The helical face of FlgN from Clostridiaceae posed a problem of mixed chemistry: glutamates, amides, histidines and lysines lay among a few aliphatic side chains, so a binder had to cover the greasy spots while finding partners for any polar groups it took out of water.

Target sequence: MIEKLIYVFEKEKEALKILLNLLEQQHEYLTKEDVFALDAIVKKIENANKDVASLEMERRSITGEQSIREIVKNFGNENLDLLYREIQHLLHELKTQKDSNDILIRQGLGFTTQILDFINPSGKTPKTYNSYGKVKR

The binder was a nanobody (VHH), numbered here sequentially along its chain.

Starting sequence: QVQLVESGGGLVRTGGSLRLSCAASGSIGYSTRMKWYRQAPGLQREWIATIGPYGPPGYASSVEGRFTGSRENEETVYLYLNNLEPEDTAVYYCEVRDLEQGRWYWGQGTQVTVSS

Computed backbone of the complex, before any changes:
Amino acid sequence: MIEKLIYVFEKEKEALKILLNLLEQQHEYLTKEDVFALDAIVKKIENANKDVASLEMERRSITGEQSIREIVKNFGNENLDLLYREIQHLLHELKTQKDSNDILIRQGLGFTTQILDFINPSGKTPKTYNSYGKVKR
Amino acid sequence: QVQLVESGGGLVRTGGSLRLSCAASGSIGYSTRMKWYRQAPGLQREWIATIGPYGPPGYASSVEGRFTGSRENEETVYLYLNNLEPEDTAVYYCEVRDLEQGRWYWGQGTQVTVSS
């Protein structure tokens, strides 16, 4: 169990890093008002979110209903603990980056449901925006 | 291509201080996160600090309060290591992602050794 969990966490870490990089690119494109790049990155962000969701499903198949924090603590494995800490930090970085991108989208460029839905599927965002997800060129 | 060079490591006594630097071969922009990691023998690389474009730097709990990260300019970041303990002995790396190429870059690392 622990070795499978370490493997899935390693994959999740890499997927989260890819997603974070795409959100960083999106931020740069928002500040430059690069409409072509903004349109092109939407699909990449969607795919990265799907990859993260798939890995979350795989992790839950290993851990079931148990708390990840308790599992990591109970094993006492240093490599697993380090990996868990990095994933927690990546999730915080993703939230911070998403919030910054949301500010730019709301204030100057409009809103995109596709980006907000894939980053935060809680349903807080409106159903449909057409600005960046619908820019045709 | 972006190349990263870490420097400033060395041998220090417990309680000592060091300043590590990470220099890039070109501008990496203020919008890019620069991160510090370390790797002790037998462990995976441990994230220890992020110098990002938004808000104060982030730190791992193992180093918070003792280490301080800062960005000097578009090419250079520092990591100030204070109150060093033997457990801080590791090779220290910086990481940056080239946004245009979508690739992660690591430097060669700089050795920090803390004697008791």
């Amino acid at each position: 169990m622990i070795e499978k969990l370490i493997y899935v966490f390693e994959k999740e870490k890499e997927a989260l890093k890819i997603l974070l990089n795409l959100l960083e690119q999106q931020h740069e494109y928002l500040t430059k008002e690069d409409v072509f790049a903004l349109d092109a990155i939407v699909k990449k962000i969607e795919n990265a979110n799907k990859d993260v969701a798939s890995l979350e499903m795989e992790r839950r198949s290993i851990t079931g209903e148990q708390s990840i924090r308790e599992i990591v603590k109970n094993f006492g494995n240093e490599n697993l603990d380090l990996l868990y800490r990095e994933i927690q930090h990546l999730l915080h970085e993703l939230k911070t980056q998403k919030d910054s991108n949301d500010i730019l989208i709301r204030q100057g460029l409009g809103f995109t449901t596709q980006i907000l839905d894939f980053i935060n599927p809680s349903g807080k965002t409106p159903k449909t925006y057409n600005s960046y997800g619908k820019v045709k060129r | 291509q972006v190349q990263l060079v870490e420097s400033g490591g060395g041998l220090v006594r417990t309680g000592g201080s060091l300043r590590l630097s990470c220099a890039a071969s070109g501008s990496i922009g203020y919008s890019t996160r620069m991160k510090w990691y370390r790797q002790a023998p037998g462990l995976q690389r441990e994230w220890i600090a992020t110098i990002g474009p938004y808000g104060p730097p982030g730190y791992a709990s193992s180093v918070e309060g003792r280490f301080t990260g800062s960005r000097e300019n578009e090419e250079t970041v520092y990591l100030y290591l204070n109150n060093l303990e033997p457990e801080d002995t590791a090779v220290y790396y910086c990481e940056v992602r080239d946004l245009e190429q979508g690739r992660w870059y690591w430097g060669q690392g700089t050795q920090v050794t803390v004697s008791s």

All structures and binding effects described here were computed, not observed. Mutations always refer to the nanobody, and each variant was compared with its parent, the best design at that point.

In the starting model, CDR1 residue R33 formed salt bridges with target E24 and E93. CDR2 reached target H27, H89 and Q97, CDR3 lay along target K17 to Q25, and the framework covered target L82 and E86.

The Y54->F variant showed improved predicted binding to the target. In CDR2, the tyrosine had hydrogen-bonded to target H27 and Q97. Phenylalanine gave up those bonds but still rested against both residues and against target T96 and S100, suggesting that the hydroxyl had not repaid the cost of leaving water. F54 was kept.

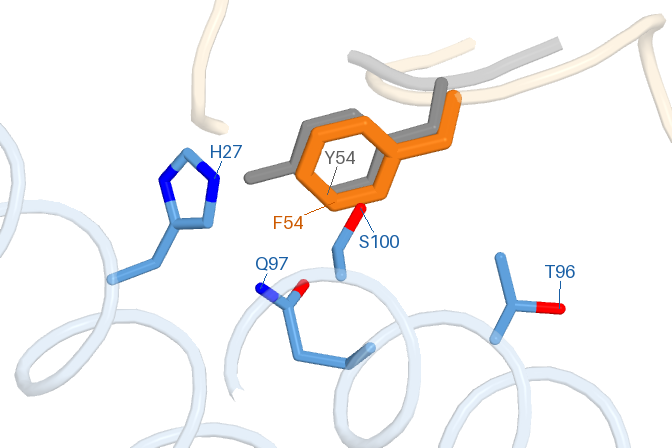
Y54->F beside target H27, T96, Q97 and S100, with the old side chain gray, the new one orange and target residues blue. In every panel, a dashed line is a polar contact in that particular model; the text counts only contacts that most of the models share.

For the R97->M + L99->N + G102->Q + R103->V variant, the interface was predicted to bind better. Within CDR3, M97 still touched target N21, while N99 took over hydrogen bonding to it and met target E24. Q102 settled against target Q25, and position 103 had no lasting contact before or after. Neutral amides plausibly suited this amide-rich stretch, although no single mutation could be credited. All four were carried forward.

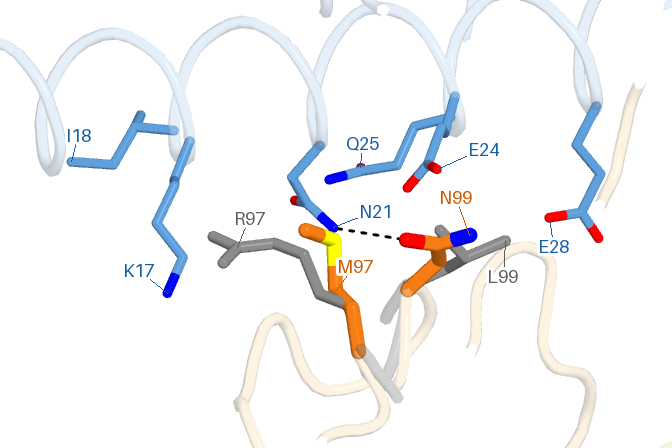
L99->N and R97->M with target N21, E24 and Q25.

G55->R + G58->Y greatly weakened predicted binding. Neither CDR2 glycine had made a steady target contact, and the variant could not be placed reliably. Two bulky side chains may have crowded the interface or strained the loop. The parent was retained.

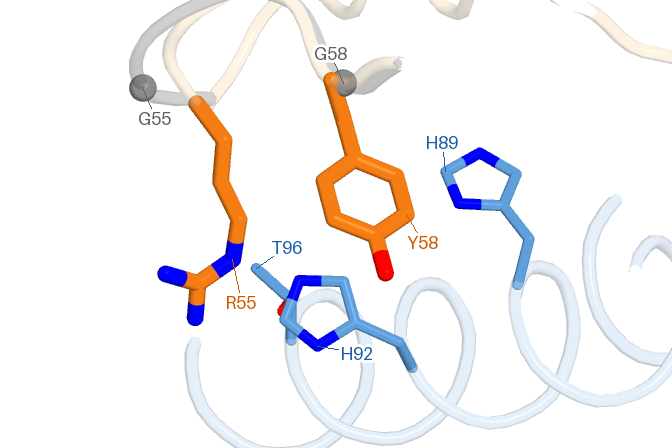
G55->R + G58->Y laid onto the parent's pose, near target H89, H92 and T96.

For Y30->H + R33->T + T50->P + F54->Q, predicted binding was sharply down. In the parent, Y30 leaned on target E28, R33 bridged target E24 and E93, T50 hydrogen-bonded to target H89, and F54 lay against target H27. With all four replaced, no dependable pose emerged, so the loss could not be apportioned.

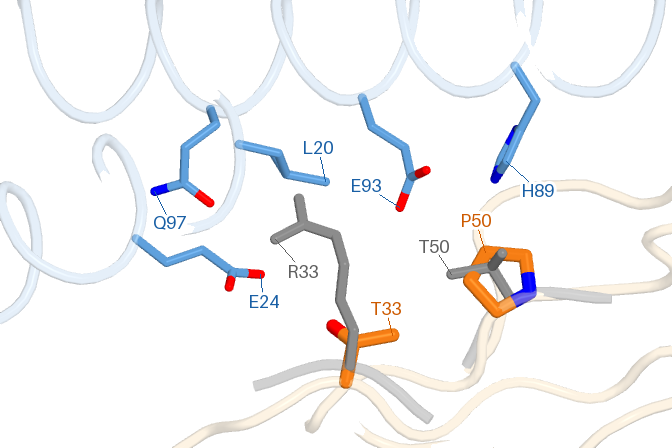
R33->T and T50->P on the parent's pose, with target E24, H89 and E93.

The N99->K + W104->Q variant showed greatly reduced binding in the prediction. It removed the CDR3 amide bonded to target N21 and the ring resting on target K17, and its placement was uncertain. An added lysine near target K17 may have been unwelcome, but the two mutations' effects were not separated.

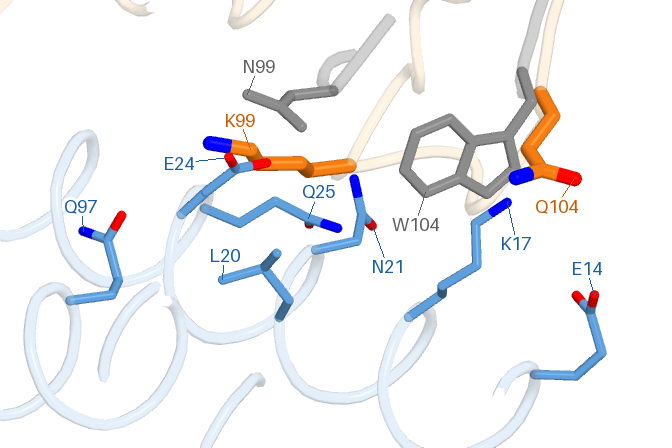
N99->K + W104->Q on the parent's pose, with target K17, N21 and E24.

For the T32->S + G58->Y variant, the modelled interface bound far worse. Y58 reached target H92, but S32 lost the threonine's hydrogen bond to target E24, and nanobody Y30 came away from target E28. Gains elsewhere, including a hydrogen bond from T50 to target E93, apparently did not compensate.

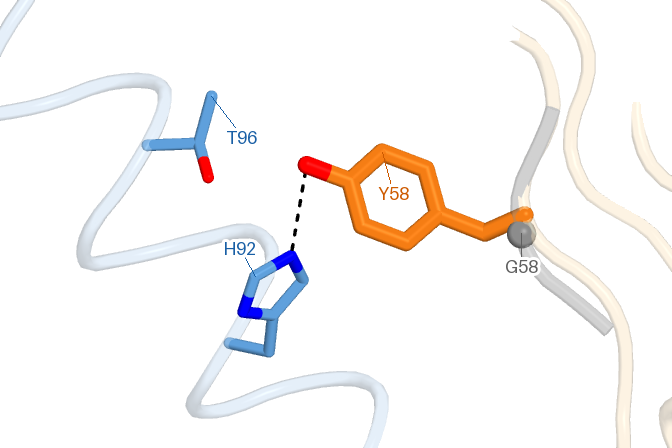
G58->Y with target H92 and T96.

G55->R alone severely weakened predicted binding and left no trustworthy pose. The parent's R33 already occupied the nearby target carboxylates, E24 and E93, so a second arginine may have met crowding and charge repulsion. The parent stayed as it was.

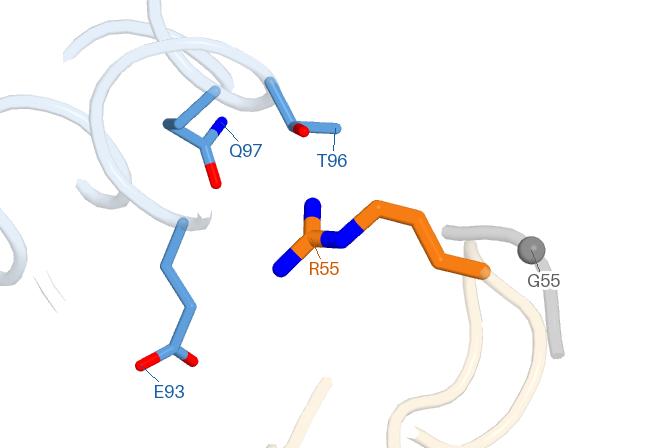
G55->R on the parent's pose, with target E93, T96 and Q97.

The computed call for Y30->H + T32->Q + R33->N + E95->I was that binding fell steeply. The new side chains could not be located with confidence. The mutations removed the salt bridges from R33 to target E24 and E93 and from CDR3 residue E95 to target K17. Leaving those charges unpaired was a plausible cause, though the other CDR1 changes may have contributed.

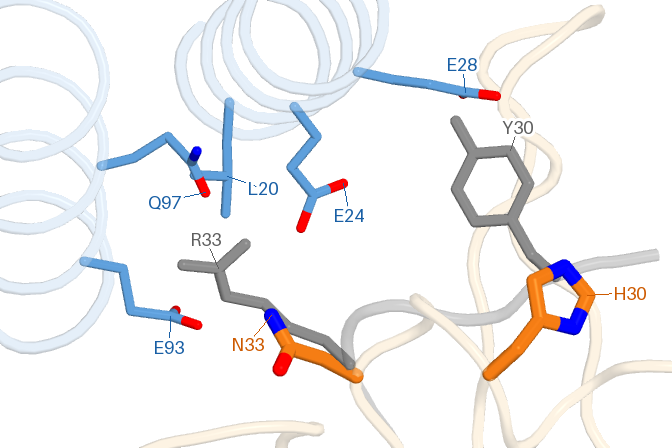
R33->N and Y30->H on the parent's pose, with target E24, E28 and E93.

The R33->S + G55->R variant showed improved predicted binding. The pose shifted, and R55 took over the former role of R33, forming salt bridges with target E24 and E93 and a hydrogen bond to target Q97. The small S33 bonded to target E24 through both backbone and side chain, while F54 moved from target T96 and S100 toward E24 and E28. Since G55->R had failed with R33 present, this acidic patch seemed to accommodate just one arginine. The variant became the parent.

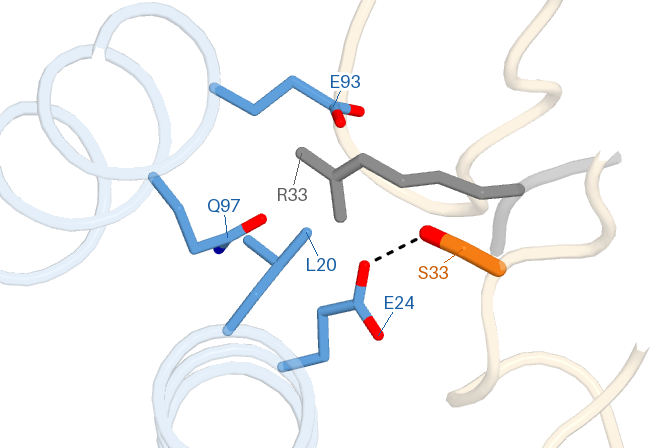
R33->S with target L20, E24, E93 and Q97.

For the G58->R variant, the interface was predicted to bind far worse. The glycine had only grazed target H89, and the variant had no reliable pose, so contacts offered little explanation. The loop may have needed glycine's small size or backbone freedom.

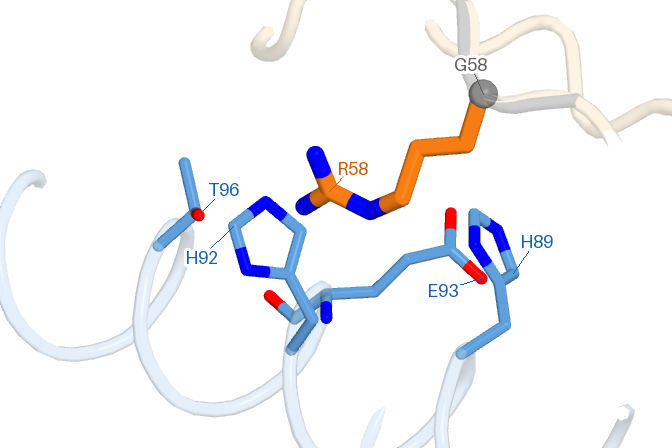
G58->R on the parent's pose, with target H89, H92, E93 and T96.

T32->S weakened modelled binding. Threonine had sat at the margin of target N21 and E24, and serine gained a hydrogen bond to that asparagine, so the contacts did not account for the decline. Threonine's branched side chain may have helped shape CDR1, and it was retained.

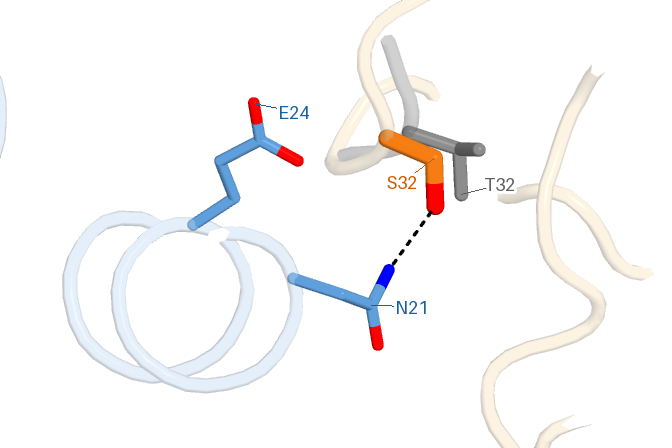
T32->S with target N21 and E24.

For W104->Q, predicted binding was far down. The tryptophan had lain against target K17. The variant adopted a different pose, with the backbone of Q104 bonding to the backbone of target K127 and Y129, near the C-terminus. This looked like a poorer alternative arrangement and was not kept.

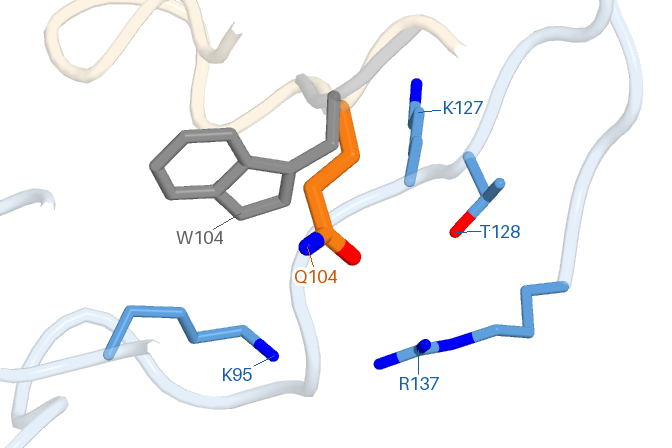
W104->Q with the parent laid onto the variant's pose, near target K95, K127, T128 and R137.

The R55->Y variant showed greatly reduced computed binding. Tyrosine covered much of the same surface, including target L20, E93 and Q97, and hydrogen-bonded to target E24, but both salt bridges were gone. Filling the space evidently could not replace the positive charge, and R55 stayed.

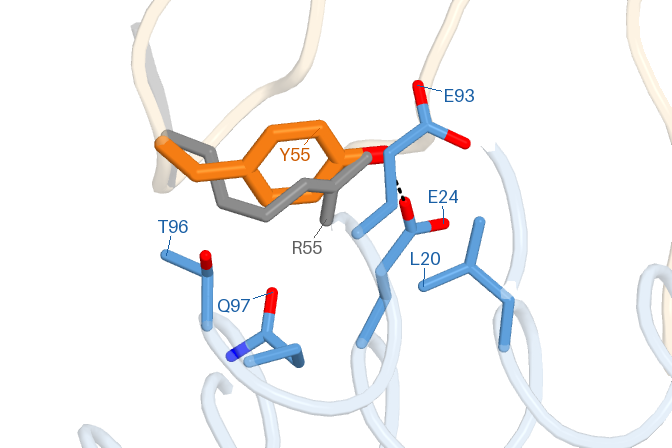
R55->Y with target L20, E24, E93 and Q97.

For the W104->T variant, the modelled interface bound better. Threonine gave up the ring's contact with target K17 and merely brushed target E14. However, framework Y37 gained a hydrogen bond to target K17, and M97 closed against target K17 and I18. The benefit probably came through these neighbours. Removing bulk was not sufficient, given the glutamine result, so threonine's short, strand-favoring shape may have mattered. T104 was carried forward.

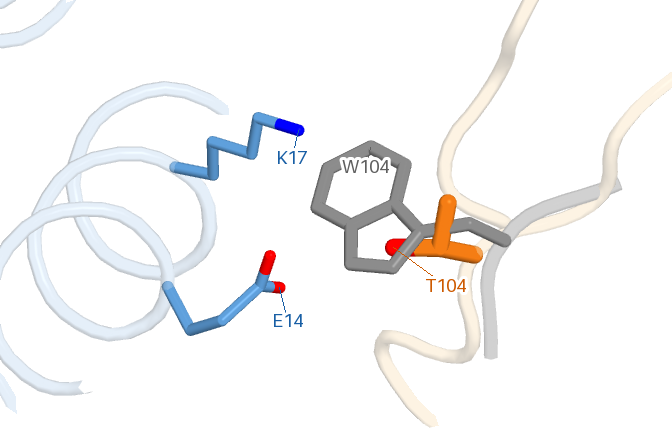
W104->T with target E14 and K17.

F54->R left predicted binding about unchanged. Arginine hydrogen-bonded to target H27 and formed a salt bridge with target E28, but lost the ring's packing against target E24 and Q97. The exchange appeared roughly even, and the parent kept F54.

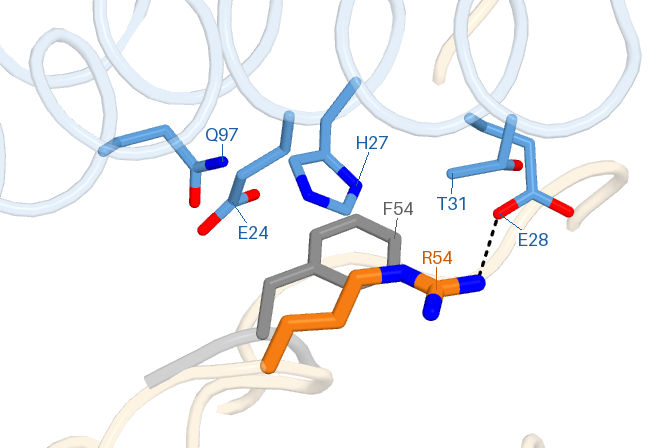
F54->R with target E24, H27, E28 and Q97.

The call for S31->R + G58->E + D98->A + N99->S was that predicted binding dropped heavily, and no convincing pose was found. Of the four original residues, only N99 had been closely engaged, bonding to target N21 and Q25. Shortening it or replacing G58 could each have been responsible.

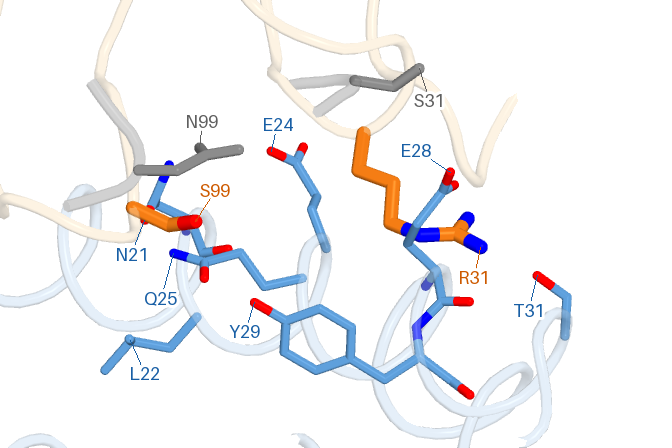
S31->R and N99->S on the parent's pose, with target N21, E24, Q25 and E28.

The best design overall was R33->S + Y54->F + G55->R + R97->M + L99->N + G102->Q + R103->V + W104->T. It had a confidently modelled interface and was predicted to bind far better than the start.

Final sequence: QVQLVESGGGLVRTGGSLRLSCAASGSIGYSTSMKWYRQAPGLQREWIATIGPFRPPGYASSVEGRFTGSRENEETVYLYLNNLEPEDTAVYYCEVMDNEQQVTYWGQGTQVTVSS

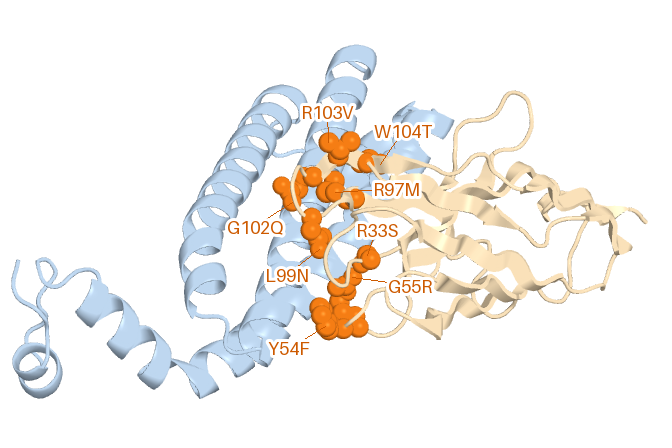
The final complex, with the target pale blue, the nanobody pale orange and side chains that differ from the start as orange spheres.

The predictions favored a single arginine between target E24 and E93, best supplied from position 55 with serine at 33. Beside target H27, position 54 did better with phenylalanine than tyrosine, and about equally well with arginine. The preferred CDR3 offered methionine at 97 to target K17 and I18, amides at 99 and 102 to target N21, and a carboxylate at 95 to target K17, with threonine at 104. Nanobody Y37, W47 and T50 completed the interface over target E86 and H89, though none was tested alone.

The predictions disfavored arginines at both 33 and 55, or at neither, as well as serine at 32 and glutamine at 104. Every variant that replaced G58 or N99 also fared badly, although among those mutations only G58->R was tried in isolation.